The binder covered a largely helical surface of a bacterial DUF86 domain-containing protein, where acidic side chains bordered a patch of leucine, proline and glycine. The structures and binding effects reported here were predicted computationally and, though plausible, remain untested.

Target sequence: MPKKLAKNMVFSEILVDEKIKRIKDYLEEIKPLLSLSVQEILNDFTKLRAIERNFQLIVDEMIDVNQHFIKELGFDISNDLEGTFHILGENKVLPEDFALKIAPVVGLRNRLVHRYEKLDPKTFIESFQKEHSDFEEYIKFIINYLEKQKNI

Starting minibinder, 66 residues: MSSSEENIKKIEEILKEFKEAVKKSGIDGKRVEYAERYAKRKLAENPGKALEILEEYFERYLEFMQ

Backbone model:
Amino acid sequence: MPKKLAKNMVFSEILVDEKIKRIKDYLEEIKPLLSLSVQEILNDFTKLRAIERNFQLIVDEMIDVNQHFIKELGFDISNDLEGTFHILGENKVLPEDFALKIAPVVGLRNRLVHRYEKLDPKTFIESFQKEHSDFEEYIKFIINYLEKQKNI
Amino acid sequence: MSSSEENIKKIEEILKEFKEAVKKSGIDGKRVEYAERYAKRKLAENPGKALEILEEYFERYLEFMQ
Repeated sequence: MPKKLAKNMVFSEILVDEKIKRIKDYLEEIKPLLSLSVQEILNDFTKLRAIERNFQLIVDEMIDVNQHFIKELGFDISNDLEGTFHILGENKVLPEDFALKIAPVVGLRNRLVHRYEKLDPKTFIESFQKEHSDFEEYIKFIINYLEKQKNI
Repeated sequence: MSSSEENIKKIEEILKEFKEAVKKSGIDGKRVEYAERYAKRKLAENPGKALEILEEYFERYLEFMQ
């Protein structure tokens, strides 16, 4: 009983909640933009930049949350950012199927950040429009995991 | 006859295809390692679902490699 409560407090739930709130905020900011046609987004570079910026921020916050869990729960350390999702899946913080499904988003983020001139903006927008609900699912799974730890 | 054994063979084909695609593209081979670890853990449990998830994983990487 006391050991589980102390583990949850050491886990720094407040820090994770703050990061999750930021992910929610970034996603809500660009959701109206994601409902627009690809052509409308491409014709307004301000909309495109906002979508690109918030996508990067969302993925980077998710990686940070993953790394926080890995550190606090003592999982094997990964130098590979995509690997952080796989570790959470293998350790049941995320459903394993979901972790495999969402992990490639790191590859898209890397191409946007390092090679944006070579990444087709249409391909990026379409991918994000198709898959933005995965970020909402990520939030849900993290919150559910934290709730499960409190009730044990 | 067809379901589990066929799905295992399809998984092996997809992993081979993925490995070749990664090799041709110069992308980090760890992608194949992650897929192989998932398959190893899930093959005995539910090869049909494992196939579905691995197909989606591979498709996303093909899409992002463009």

Binder helix 2 lay along the target from D80 to L100, while helix 3 crossed L100, P104 and L108. Below, residues numbered up to 66 belong to the binder, and higher numbers to the target.

## Variant 1: Y34R

Y34, on helix 2, hydrogen-bonded to target D80 and rested against E82, G83 and H86. Its replacement by arginine was predicted to impair binding severely. No reliable binding mode emerged, suggesting that a charge suited to the nearby acids could not substitute for the ring.

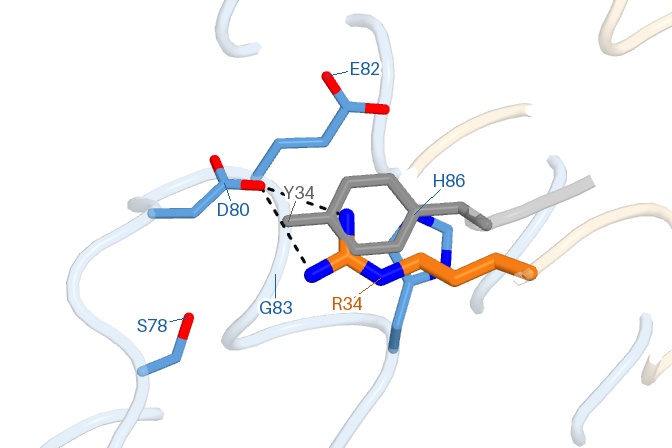
Y34R beside target D80, E82, G83 and H86, with the old side chain gray, the new one orange and target residues blue. Only one of the repeated predictions is pictured each time, with dashes for its possible hydrogen bonds; the text follows the consensus of the predictions, so the two can differ.

## Variant 2: Y34Q

Glutamine replaced the same tyrosine between target D80 and H86. The predicted loss relative to the starting design was large, and the binder's placement was uncertain. Glutamine can form hydrogen bonds, but probably lacked the broad face needed to cover G83 and H86.

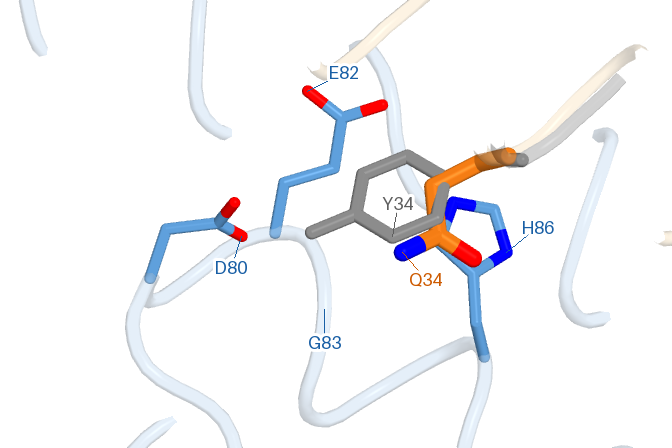
Y34Q with target D80, E82, G83 and H86.

## Variant 3: Y57Q

Y57Q altered a helix 3 tyrosine that hydrogen-bonded to target E82 and contacted H86, L100 and P104. This variant was predicted to bind far more weakly and could not be placed reliably. A smaller, polar side chain presumably filled this partly hydrophobic site poorly.

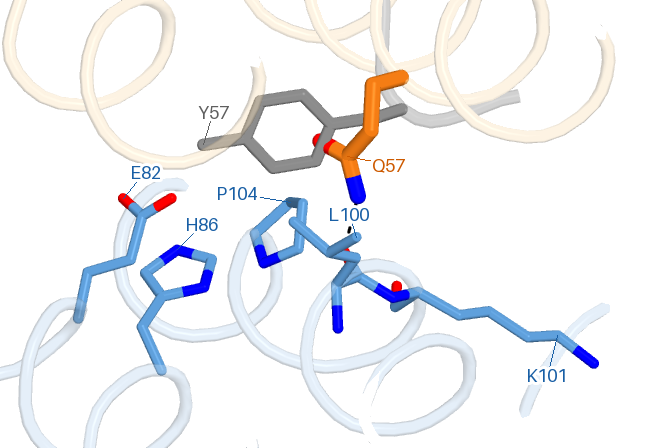
Y57Q among target E82, H86, L100 and P104.

## Variant 4: Y38M+R41K+E63N

Binder Y38 lay against target E96, D97 and L100, with a hydrogen bond to D97. R41 formed a salt bridge with E96, and E63 grazed T123 and S127. With all three replaced, predicted affinity was much lower and the complex was poorly defined. Losing the Y38 ring and hydroxyl was a plausible cause, although the effects could not be separated.

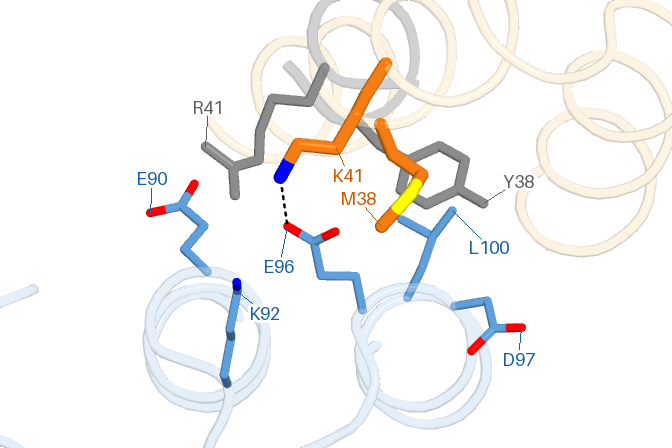
Y38M and R41K near target E96, D97 and L100.

## Variant 5: E63W

Tryptophan replaced E63, which sat late in helix 3 and scarcely reached target T123 and S127. The replacement was predicted to improve binding, and this variant became the running best. W63 packed against both residues, its large ring probably burying surface that glutamate had left exposed.

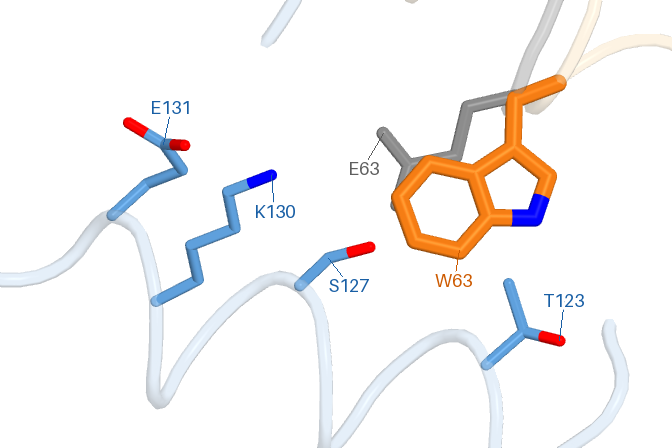
E63W facing target T123, S127, K130 and E131.

## Variant 6: Y34R+Y61Q

In the running best, Y34 covered the target's D80 to H86 patch, hydrogen-bonding to D80 and the G83 backbone. Y61 hydrogen-bonded to E82 and leaned on P104. The double replacement brought a large predicted loss, with no dependable pose. Removing two rings around E82 likely cost both packing and polar contacts.

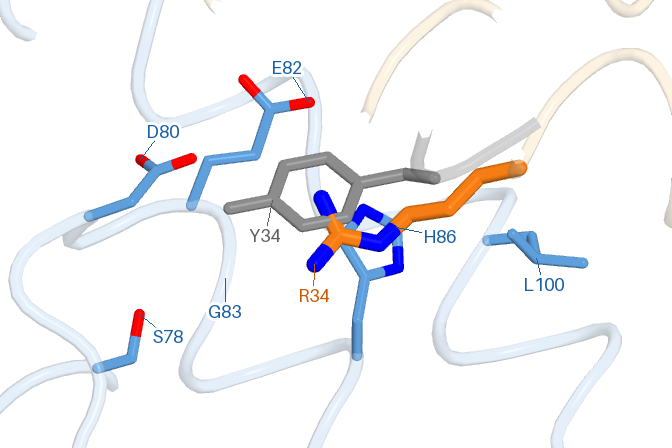
Y34R with target D80, E82, G83, H86 and L100.

## Variant 7: K49R+R60K

On helix 3, K49 only brushed target D97. R60 formed salt bridges with E131 and D134, hydrogen-bonded to the K101 backbone and touched P104. Exchanging the two residue types left predicted affinity about level, and the pair was not kept. R49 gained a salt bridge to D97, while K60 lost the one to D134 but held most other contacts. Preserving both charges may explain the tolerance.

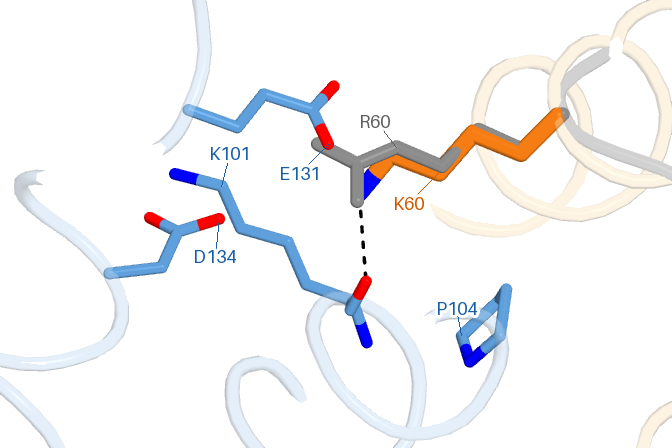
R60K near target K101, P104, E131 and D134.

## Variant 8: Y34R

Y34R was made alone in the W63 background, where the tyrosine contacted target D80, E82, G83 and H86. The variant was predicted to bind much worse. R34 formed a salt bridge with D80 and touched H86, but no longer met E82 or G83. Binder R31 also lost its bridge to D80, and Y57 its packing against H86. The new ion pair apparently could not compensate for the poorer fit.

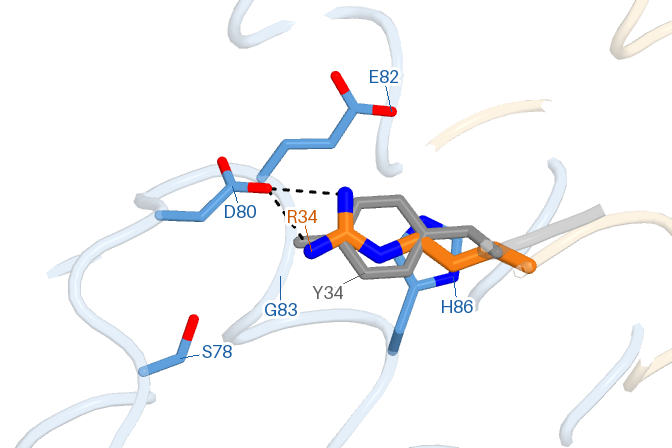
Y34R alongside target S78, D80, E82, G83 and H86.

## Variant 9: Y34R+R60K+F64L

These replacements affected Y34 at target G83, R60 at E131 and D134, and F64, which contacted P104 and L108 and made a backbone hydrogen bond to R111. Predicted affinity fell sharply, and no clear arrangement was found. Given its effect alone, Y34R was probably sufficient to explain this.

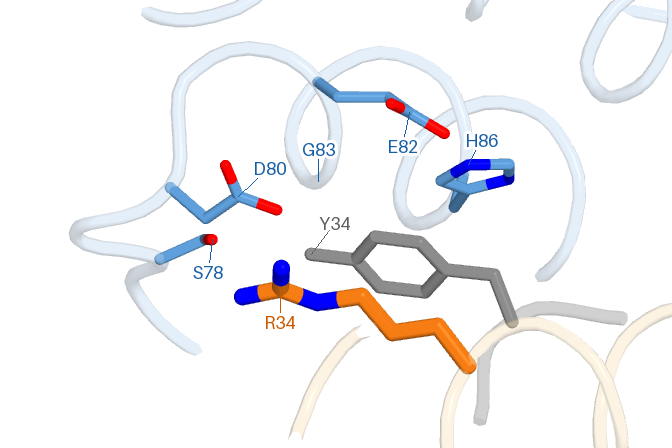
Y34R near target D80, E82, G83 and H86, with the variant overlaid on the earlier design's pose.

## Variant 10: K49R

K49, in marginal contact with target D97, was the only residue replaced. Predicted binding was essentially unchanged, so lysine stayed. R49 again formed a salt bridge with D97, but an ion pair at the interface edge may add little in competition with water.

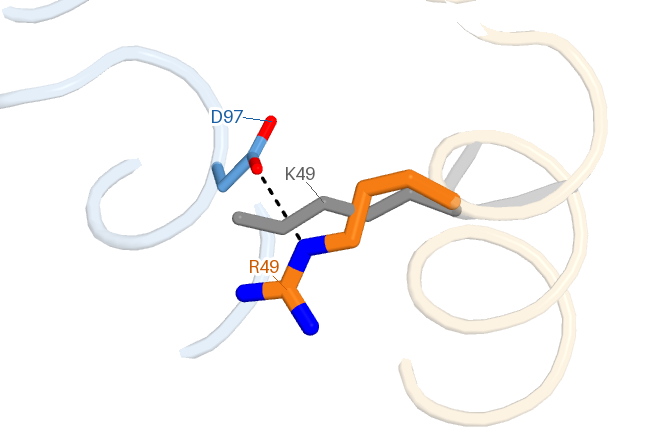
K49R opposite target D97.

## Variant 11: Y61Q

Glutamine replaced Y61, which packed against target E82 and P104 and hydrogen-bonded to the former. This was predicted to impair binding greatly, leaving the binder without a well-defined position. A flexible amide probably could not engage the acid and cover the proline as a ring did.

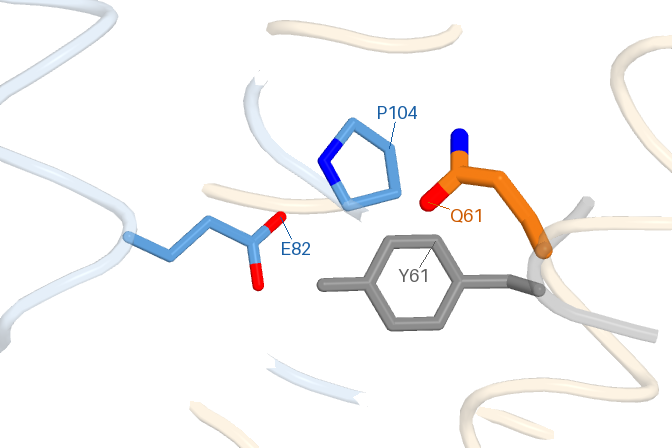
Y61Q beside target E82 and P104.

## Variant 12: I53L+Y61H+F64L

Three helix 3 residues changed: I53 against target D97 and L100, Y61 against E82 and P104, and F64 against P104 and L108. The combination was predicted to bind more tightly and became the running best.

H61 preserved the E82 hydrogen bond and P104 contact, consistent with a polar ring serving where glutamine had not. L64 lay against G107, L108 and R111, and L53 retained only D97, while binder L54 now met L100. Y57 gained a hydrogen bond to H86, although the Y34 bond to G83, the E56 contact with K101 and the R60 bridge to D134 disappeared. Helix 3 may have seated better overall, but no single replacement could be credited.

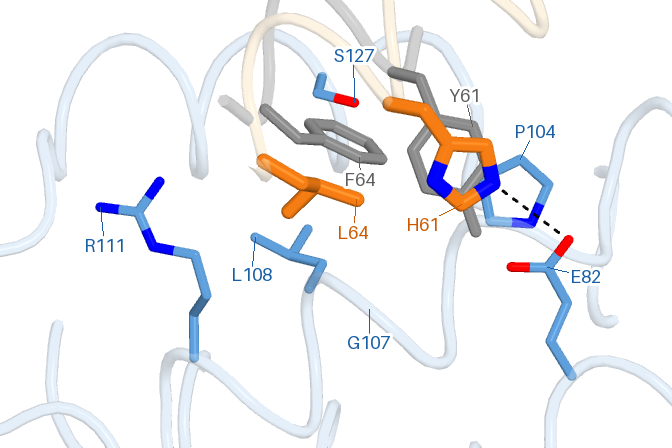
F64L and Y61H with target E82, P104, G107, L108 and R111.

## Variant 13: Y38P+L54A+R60D

Before replacement, Y38 contacted target E96, D97 and L100, L54 touched L100, and R60 paired with E131. A large predicted loss followed, with no trustworthy pose. Each change could have contributed, since proline disrupts helices, alanine offers less hydrophobic surface, and aspartate would face a like charge.

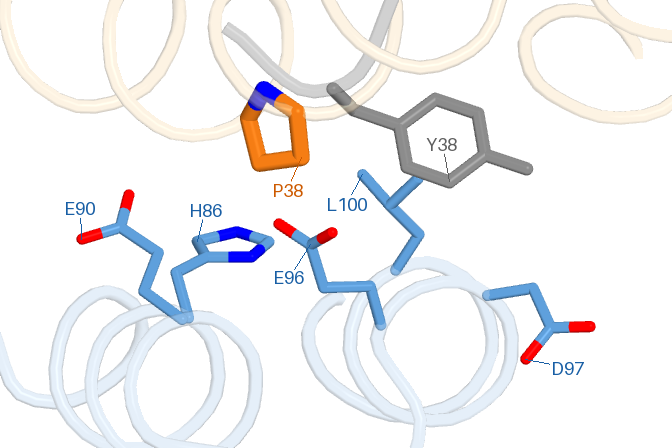
Y38P near target E96, D97 and L100.

## Variant 14: S25A+R60K

S25, on helix 1, had no persistent target contact, whereas R60 touched P104 and paired with E131. Predicted affinity was higher with both replacements, and they were carried forward. K60 kept those contacts and added a hydrogen bond to the K101 backbone, while A25 remained off the interface. That bond or alanine's helix preference may have helped, but R60K had been part of a neutral pair in variant 7, so the cause remained unresolved.

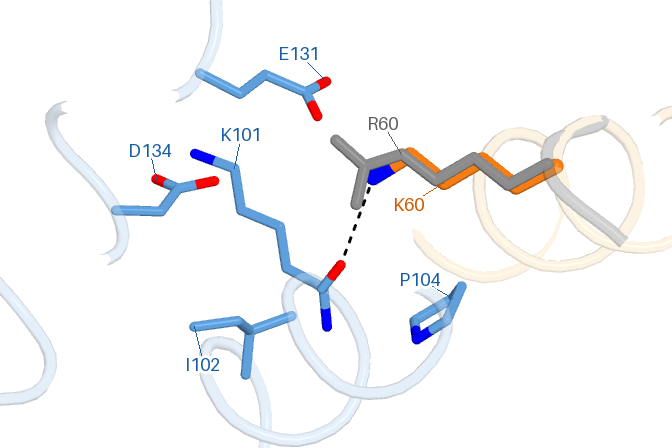
R60K among target K101, P104, E131 and D134.

## Variant 15: K9E+Y34R+K42R

Binder K9 made no lasting target contact, Y34 still covered G83 and H86, and K42 formed a salt bridge with E96. The triple variant was predicted to bind far worse than the running best. Its placement was unreliable, and loss of Y34 was again the likeliest reason.

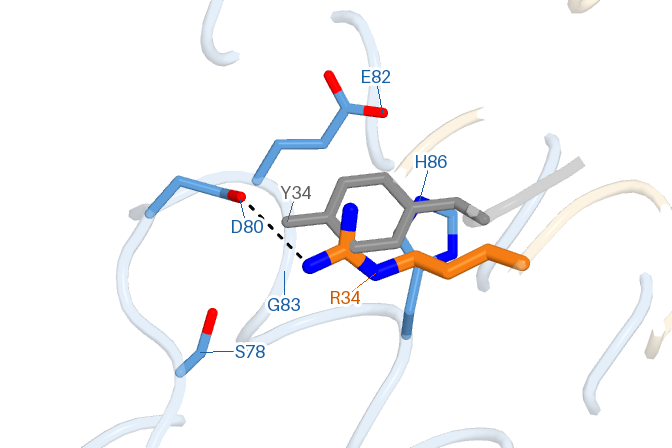
Y34R facing target D80, E82, G83 and H86.

## Variant 16: K30Q+Y34R+K42R

Along helix 2, K30 rested on target D80, Y34 spanned D80 to H86, and K42 paired with E96. Replacing all three was predicted to weaken binding markedly, and none was retained. Q30 only skimmed N79 and D80. Salt bridges formed from R34 to D80, R42 to D97 and R31 to E82, yet apparently did not make up for the tyrosine's packing.

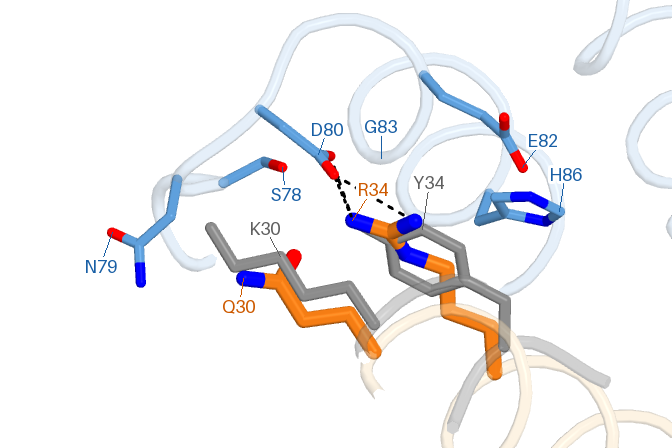
Y34R and K30Q with target N79, D80, E82, G83 and H86.

## Final design and interface preferences

Variant 14 was the best overall. It carried S25A+I53L+R60K+Y61H+E63W+F64L and was predicted to bind far more tightly than the starting design.

Final sequence: MSSSEENIKKIEEILKEFKEAVKKAGIDGKRVEYAERYAKRKLAENPGKALELLEEYFEKHLWLMQ

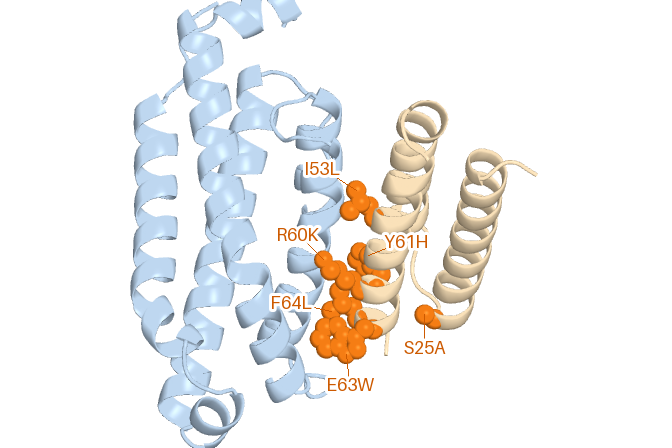
The final complex, with the target pale blue, the binder pale orange and side chains that differ from the start as orange spheres.

The predictions favored hydrogen-bonding rings at the center of the interface: binder Y34 over target G83 and H86, Y57 between E82, L100 and P104, and histidine or tyrosine at 61 beside E82 and P104. Y38 probably played a similar role at D97 and L100, although it was never changed alone. Hydrophobic side chains extended this core, with W63 finally against target L108, L119 and T123, L64 against G107 and L108, and L54 against L100.

Around the core, basic binder residues at 37, 41, 42 and 60 matched target E90, E96 and E131, but an extra salt bridge from 49 gave no predicted gain. The predictions most clearly disfavored trading a central ring for a flexible polar side chain, whether glutamine at 34, 57 or 61 or arginine at 34, despite the acidic surroundings. Proline at 38, alanine at 54 and aspartate at 60 were disfavored as a group.